# Antibody substitutions against a bacterial PPC domain

The target was a bacterial PPC domain-containing protein.

Target sequence: MFYANIKNNKYLIRLERGEEVNTAIKDFCSKNSIKNAVFSGIGSIENPTLAHYKVNNRKYSEKILMGIFELTNLTGNVGICENELLVHSHISISDDQMNSFGGHLVRSTVSATAEIFLTDLGTSFLKSYNKQIGLKLWDLRPEKN

Starting antibody Fv, with heavy (HC) and light (LC) chains each numbered sequentially: VH: QVQLKESGPGLVAPSQSLSITCTVSGFSLFNNAVNWVRQPPGKGLEWLGMIFQFGGTLYNSALKSRLSISKDNSKSQVFLKMNSLHTDDTARYYCARGYGPSMDYWGQGTTLTVSS VL: DIQMTQSPASLSASVGETVTITCRASGNVRNFVAWYQQKQGKSPQLLVYYASKLADGVPSRFSGSGSGTQYSLKINSLQPEDFGSYYCQHFNQENFTFGGGTKLEIK

Backbone model:
Amino acid sequence: MFYANIKNNKYLIRLERGEEVNTAIKDFCSKNSIKNAVFSGIGSIENPTLAHYKVNNRKYSEKILMGIFELTNLTGNVGICENELLVHSHISISDDQMNSFGGHLVRSTVSATAEIFLTDLGTSFLKSYNKQIGLKLWDLRPEKN
Amino acid sequence: QVQLKESGPGLVAPSQSLSITCTVSGFSLFNNAVNWVRQPPGKGLEWLGMIFQFGGTLYNSALKSRLSISKDNSKSQVFLKMNSLHTDDTARYYCARGYGPSMDYWGQGTTLTVSS
Amino acid sequence: DIQMTQSPASLSASVGETVTITCRASGNVRNFVAWYQQKQGKSPQLLVYYASKLADGVPSRFSGSGSGTQYSLKINSLQPEDFGSYYCQHFNQENFTFGGGTKLEIK
Repeated sequence: MFYANIKNNKYLIRLERGEEVNTAIKDFCSKNSIKNAVFSGIGSIENPTLAHYKVNNRKYSEKILMGIFELTNLTGNVGICENELLVHSHISISDDQMNSFGGHLVRSTVSATAEIFLTDLGTSFLKSYNKQIGLKLWDLRPEKN
Repeated sequence: QVQLKESGPGLVAPSQSLSITCTVSGFSLFNNAVNWVRQPPGKGLEWLGMIFQFGGTLYNSALKSRLSISKDNSKSQVFLKMNSLHTDDTARYYCARGYGPSMDYWGQGTTLTVSS
Repeated sequence: DIQMTQSPASLSASVGETVTITCRASGNVRNFVAWYQQKQGKSPQLLVYYASKLADGVPSRFSGSGSGTQYSLKINSLQPEDFGSYYCQHFNQENFTFGGGTKLEIK
């Protein structure tokens, strides 16, 4: 991994072949004491595992897509859940026939490079398990009218 | 250190059910898929199925009607259940960590004998 | 759907020789082939993935190659610890399929 701090709270990150996208973002945030972040990126990945959550039965469908894909969009955030960093990312990808796929990124290995822009929010907001939805969500206060 | 360890009943009568537990350490089941593979005595490897990070499953189509794979992330355990056992189900049963379209770490395996 | 036909079924060789094991797929598998080594009485170990990439800690005397339907595992300068069984494997997004295996014995 290579990176540069371009402002106090903004980073350019370049991942190398063989790095796992979510793990690399988690490790970067841990090393730089970043507790809340947002990020976006583009690149090239191989053999991603994607997921789709069905709220009605609280179950995932999951699939390994085999091949090398253009990472046309990576978007996500980082928060703290149960005293650990939690990376939550979604992707859009395309194959060599320009068919498009997308979903929640479970894991994927960088096949050539991934270029990521990350903003440190400078906060330490928590994510916690929400019993109604069955997911680890931002633990934020409701808006009052 | 990545480790997987299978434990099972050893001997089961025909028509009964098998339950084998794979206990993992050195990695999280939240972040890693696990496969089940068996090997009859003196024979090759046969994939049984897998469970994904978030609980989705795939099964060998020839055995799907008899198989169920589940897990408990907090206990670091993956479970294989197989119903309606035959003597042909006698084999060594392995769990293995998924690595995309391959399997990078394997347990020692546990032997199941199906005999009256 | 995809069948993996592995050859030879058995092979005798001496230490220091170079051996090649082949795996033929019933259709184009786009280099999604892995190779495993299983020493007698032990569990399988990953040697090669994506046709030609060595797994961590695997000696450089092992190499994988191939494309389309034809794949090979080559062992240069055979060592005593290389004797055992070898399996190729493919995943088609629904099933993992293993080859029948190749038993490599000391001559």

All structures and effects described here were predicted by computation, not measured.

## HC G55→N, HC G56→N and HC P101→N

In the starting design, the first incumbent, HC G55 and G56 in CDR-H2 made backbone hydrogen bonds to target E62. HC P101 in CDR-H3 rested against target N47. Replacing all three with asparagine sent computed binding sharply down.

The mutant could not be placed reliably on the target. Exchanging flexible glycines and a rigid proline may have reshaped both loops, but no single substitution could be blamed.

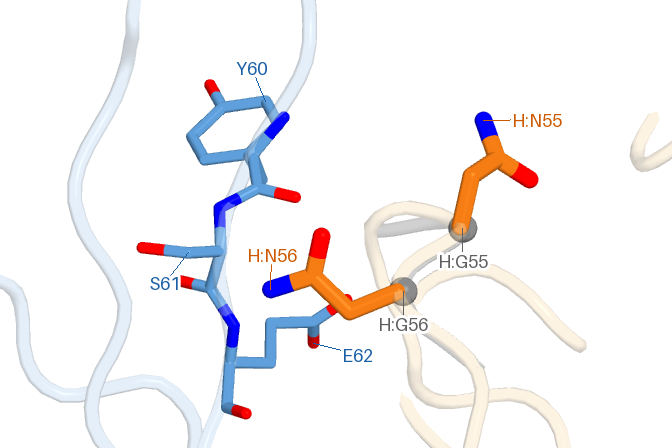
HC G55→N and G56→N are overlaid on the earlier pose near target Y60, S61 and E62, with old side chains gray, new ones orange and target residues blue. Each close-up shows one of several predicted models, with close polar atoms joined by dashes; the text goes by what most predictions agree on, which may be fewer bonds.

## HC G56→S and LC Q93→E

HC G56 held target E62 through its backbone alone, while LC Q93 in CDR-L3 lay against target M66 and hydrogen-bonded to its backbone. The predicted effect was positive, and this mutant became the incumbent.

HC S56 kept the backbone bond and added packing and further hydrogen bonding with target E62. LC E93 preserved the glutamine's contacts and formed a salt bridge with target K63. A small hydroxyl beside an acid and a carboxylate beside a lysine are both sensible pairings, and either may have helped.

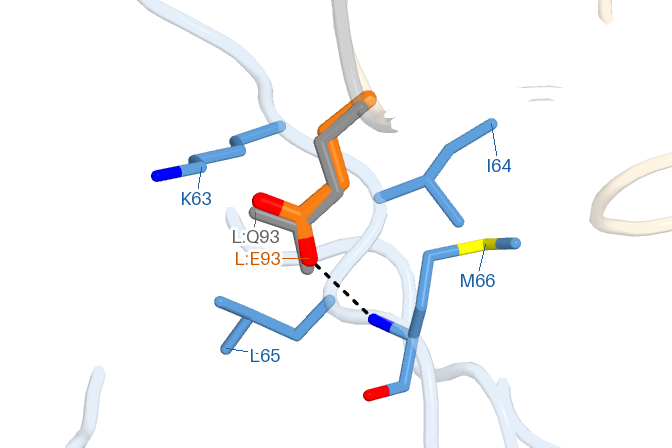
LC Q93→E is shown with target K63, I64, L65 and M66.

## HC F54→W and HC S56→P

HC F54 packed against target A51, Y60, E62, H104 and V106, and both it and HC S56 hydrogen-bonded to target E62. The pair of substitutions brought a large predicted loss.

No trustworthy pose emerged. Proline lacks both serine's hydroxyl and a backbone NH, so it may have broken the pairing with the target strand. Tryptophan may also have been too bulky.

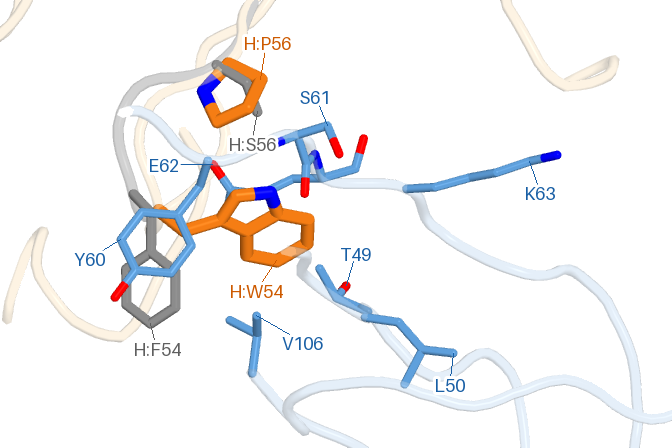
HC F54→W and S56→P are overlaid on the earlier pose beside target T49, Y60, E62 and V106.

## LC F32→H and LC E93→I

LC F32 in CDR-L1 covered target M66 and G67, and LC E93 engaged target K63 and M66. This mutant was predicted to diminish binding severely.

LC H32 reached only target M66, and LC I93 merely grazed target K63. Isoleucine's side chain can form neither a salt bridge nor a hydrogen bond, which probably compounded the reduced packing from the smaller ring.

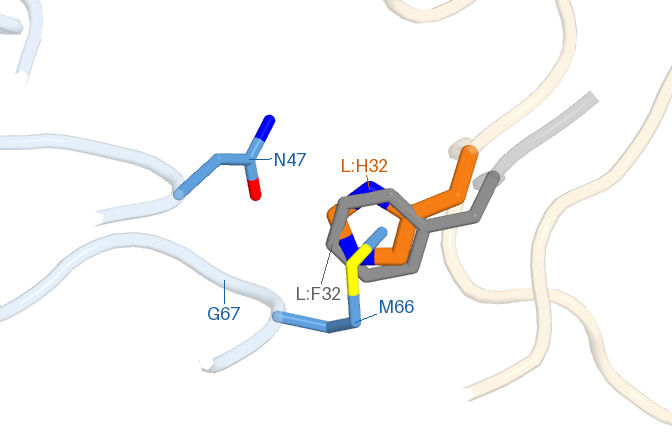
LC F32→H is shown with target N47, M66 and G67.

## HC G100→S and HC P101→L

In CDR-H3, HC G100 brushed target I64 and R107, while HC P101 now lay against target N47 and M66. Computed binding was essentially unchanged, and the incumbent stayed.

HC S100 made no lasting contact, whereas HC L101 kept the proline's partners and added target I64. Either both substitutions mattered little or their effects cancelled.

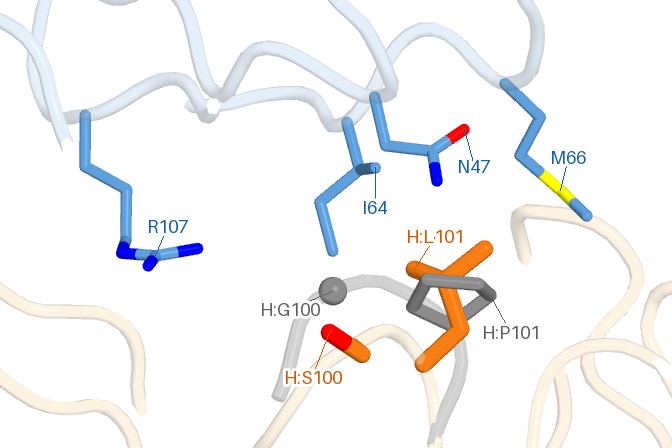
HC P101→L and G100→S are shown with target N47, I64, M66 and R107.

## HC F52→Y and LC F32→E

HC F52 in CDR-H2 sat against target T49, E62, K63 and I64, and LC F32 against target M66 and G67. With both replaced, computed binding went down.

HC Y52 retained its packing and hydrogen-bonded to the backbone of target I64, and LC E93 gained packing on target K63. LC E32, however, lost target G67. A carboxylate beside methionine was plausibly a poor exchange for an aromatic ring.

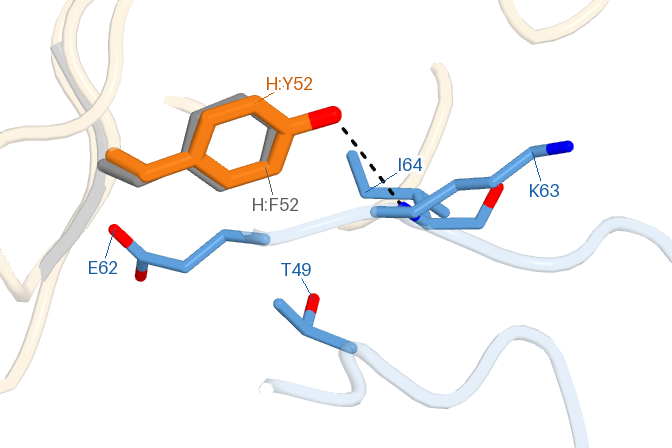
HC F52→Y is shown with target T49, E62, K63 and I64.

## HC F52→Y and HC P101→A

The same substitution at HC F52 was paired with shortening HC P101, the neighbor of target N47 and M66. The result was a predicted loss.

The new contacts of HC Y52 and LC E93 reappeared, but HC A101 no longer reached target N47. The tyrosine's hydrogen bond may not have repaid the cost of taking its hydroxyl out of water, though each mutant carrying it also lost packing elsewhere.

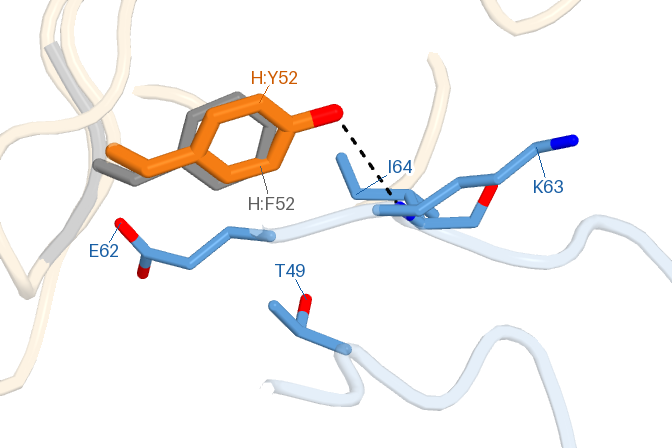
HC F52→Y is shown beside target T49, E62, K63 and I64.

## HC F54→Y and LC F91→G

HC F54 occupied the patch around target Y60, H104 and V106, while LC F91 in CDR-L3 contacted target I64 and M66. The predicted effect was negative.

HC Y54 added a hydrogen bond to target H104, and LC E93 packed against target K63. But LC G91 scarcely reached target M66, and HC P101 lost target N47. Removing a whole ring from a hydrophobic contact likely outweighed the additions.

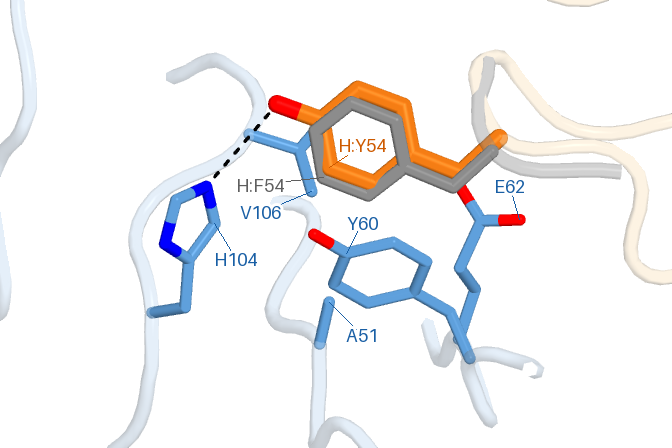
HC F54→Y is shown with target A51, Y60, E62, H104 and V106.

## HC M50→A, HC S56→Y and LC F32→Y

HC M50 in CDR-H2 lightly touched target I64, HC S56 bonded to target E62, and LC F32 covered target M66 and G67. Computed binding fell steeply.

HC A50 lost its contact. HC Y56 leaned on target S61 and E62, but of the serine's hydrogen bonds it kept only the one from its own backbone. LC Y32 added bonds to the backbone of target M66 and G67. The lost serine bonds or a cavity left by methionine may have dominated.

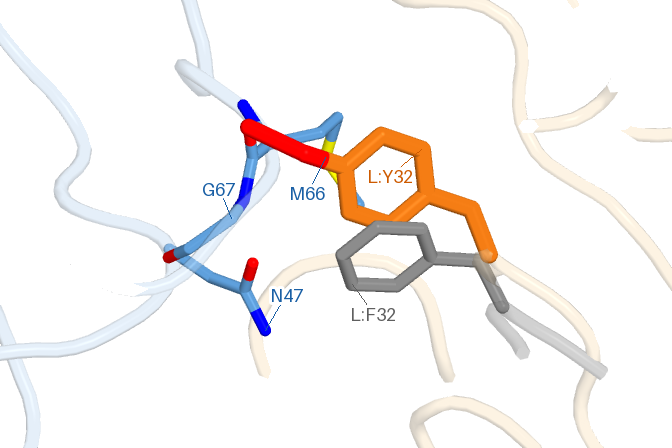
LC F32→Y is shown with target N47, M66 and G67.

## HC Q53→Y and LC F91→G

HC Q53 in CDR-H2 touched target V106 and made a backbone hydrogen bond to target E62. LC F91 lay on target I64 and M66. These substitutions were predicted to diminish binding greatly.

The pose was too uncertain to read contacts from. The earlier mutant with LC G91 had fared less badly, so HC Y53 may have added crowding, although the comparison did not isolate it.

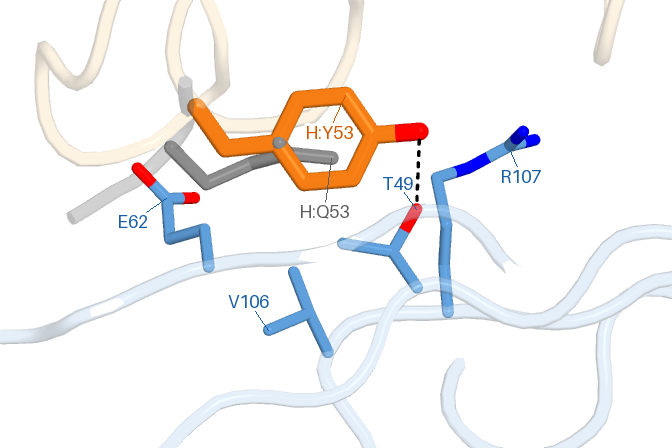
HC Q53→Y is overlaid on the earlier pose near target T49, E62, V106 and R107.

## HC N32→Y and HC F54→L

HC N32 in CDR-H1 had no stable partner on the target, whereas HC F54 spanned target A51, Y60, E62, H104 and V106. Computed binding went up, making this mutant the incumbent.

HC Y32 packed against target R107 and hydrogen-bonded to it, as suits a long aromatic side chain with a hydroxyl. HC L54 gave up target A51 and H104 but kept the other contacts. The new arginine contact was a plausible source of the gain, though leucine's share remained unknown.

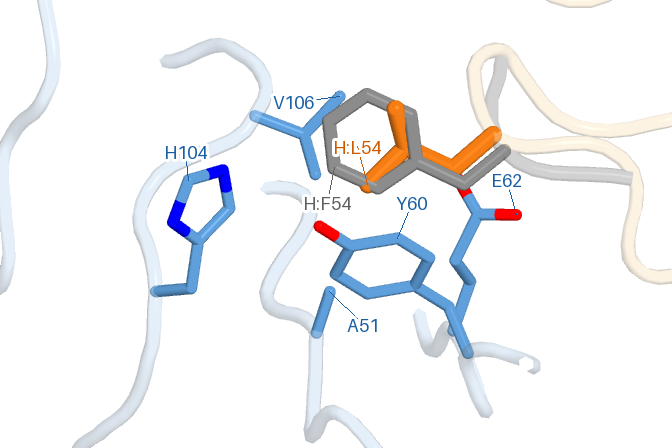
HC F54→L is shown with target A51, Y60, E62, H104 and V106.

## HC G55→F, HC S102→Y and LC K53→R

HC G55 made a backbone bond to target E62, and HC S102 in CDR-H3 had no consistent contact. LC K53 in CDR-L2, originally paired with target E46, now sat near the like charge of target R17. The combination was predicted to boost binding and replaced the incumbent.

LC R53 formed a salt bridge with target E46, perhaps turning a repulsion into an attraction. HC Y102 only skimmed target N47. HC F55 kept the backbone bond, so glycine was not essential there.

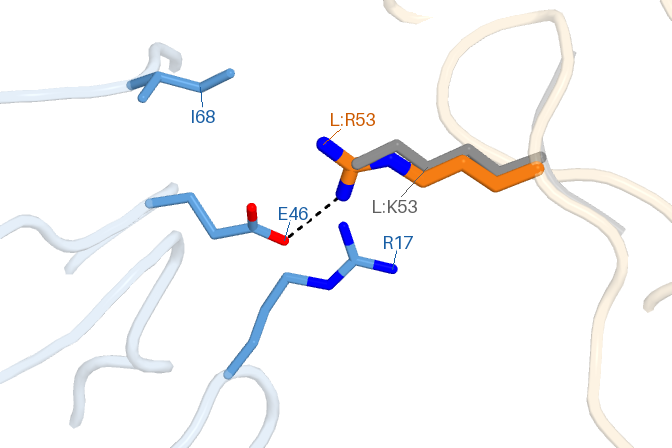
LC K53→R is shown with target R17, E46 and I68.

## HC L54→I and HC F55→L

HC L54 packed against target Y60, E62 and V106, and both it and HC F55 made backbone bonds to target E62. Changing them produced a predicted loss.

Both new residues kept those contacts, and HC S56 even gained hydrogen bonds to the backbone of target Y60 and E62. The contacts did not explain the decline.

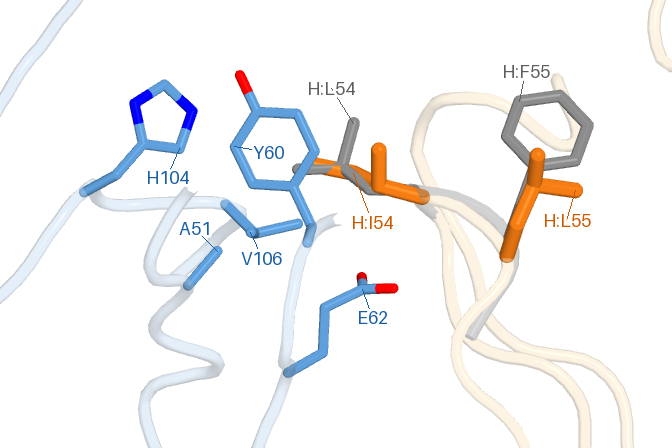
HC L54→I and F55→L are shown with target A51, Y60, E62, H104 and V106.

## HC N31→Y and HC P101→Q

HC N31 in CDR-H1 made glancing contact with target R107, and HC P101 rested on target N47 and M66. For this mutant, computed binding dropped.

HC Y31 reached target T23 and K26, hydrogen-bonding to the lysine, and HC Q101 added a hydrogen bond to target N47. Meanwhile HC Y32 lost its hold on target R107, which may have cost more than the new contacts supplied.

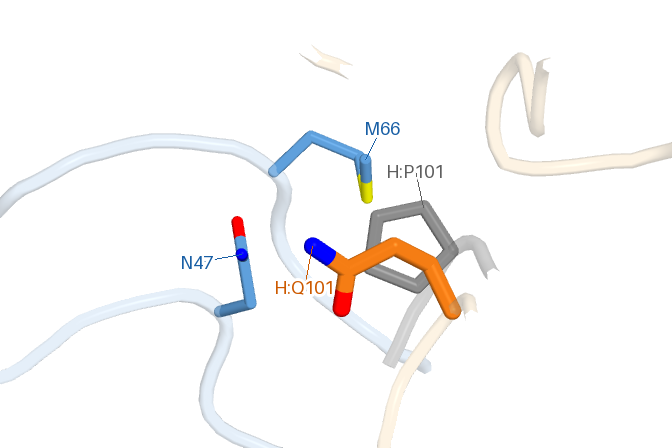
HC P101→Q is shown with target N47 and M66.

## The final design

The best design carried HC N32→Y, F54→L, G55→F, G56→S and S102→Y, with LC K53→R and Q93→E. It showed a large predicted gain over the start, with a confidently modelled interface.

Final sequence: VH: QVQLKESGPGLVAPSQSLSITCTVSGFSLFNYAVNWVRQPPGKGLEWLGMIFQLFSTLYNSALKSRLSISKDNSKSQVFLKMNSLHTDDTARYYCARGYGPYMDYWGQGTTLTVSS VL: DIQMTQSPASLSASVGETVTITCRASGNVRNFVAWYQQKQGKSPQLLVYYASRLADGVPSRFSGSGSGTQYSLKINSLQPEDFGSYYCQHFNEENFTFGGGTKLEIK

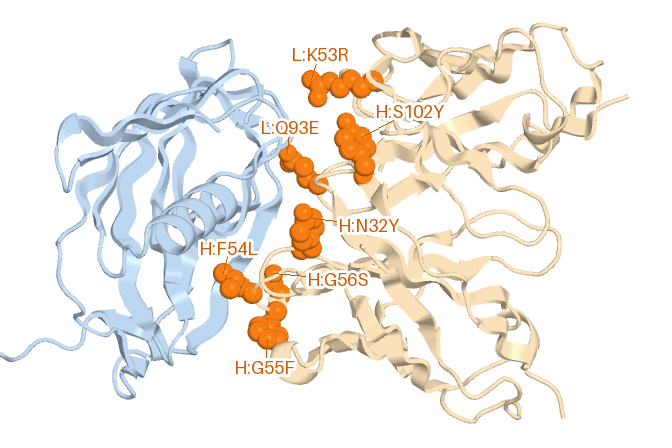
The whole complex is shown with the target pale blue, the binder pale orange and side chains that differ from the start as orange spheres.

## What the predictions favor

The predictions favored backbone hydrogen bonding from HC positions 53 to 56 to target E62, with a small hydroxyl at HC 56 and leucine at HC 54 against target Y60 and V106. Phenylalanines at HC 52, LC 32 and LC 91, together with HC P101, covered the largely nonpolar stretch around target I64, M66 and G67. LC Y50 packed against target I68.

Around this core, the favored partners were an acid at LC 93 for target K63, arginine at LC 53 for target E46, and tyrosine at HC 32 for target R107.

Since substitutions always came in groups, the warnings are inferences. The predictions argued against proline or bulk at HC 56, shrinking the LC rings, removing the LC 93 charge, and accepting a new hydrogen bond at the expense of established packing.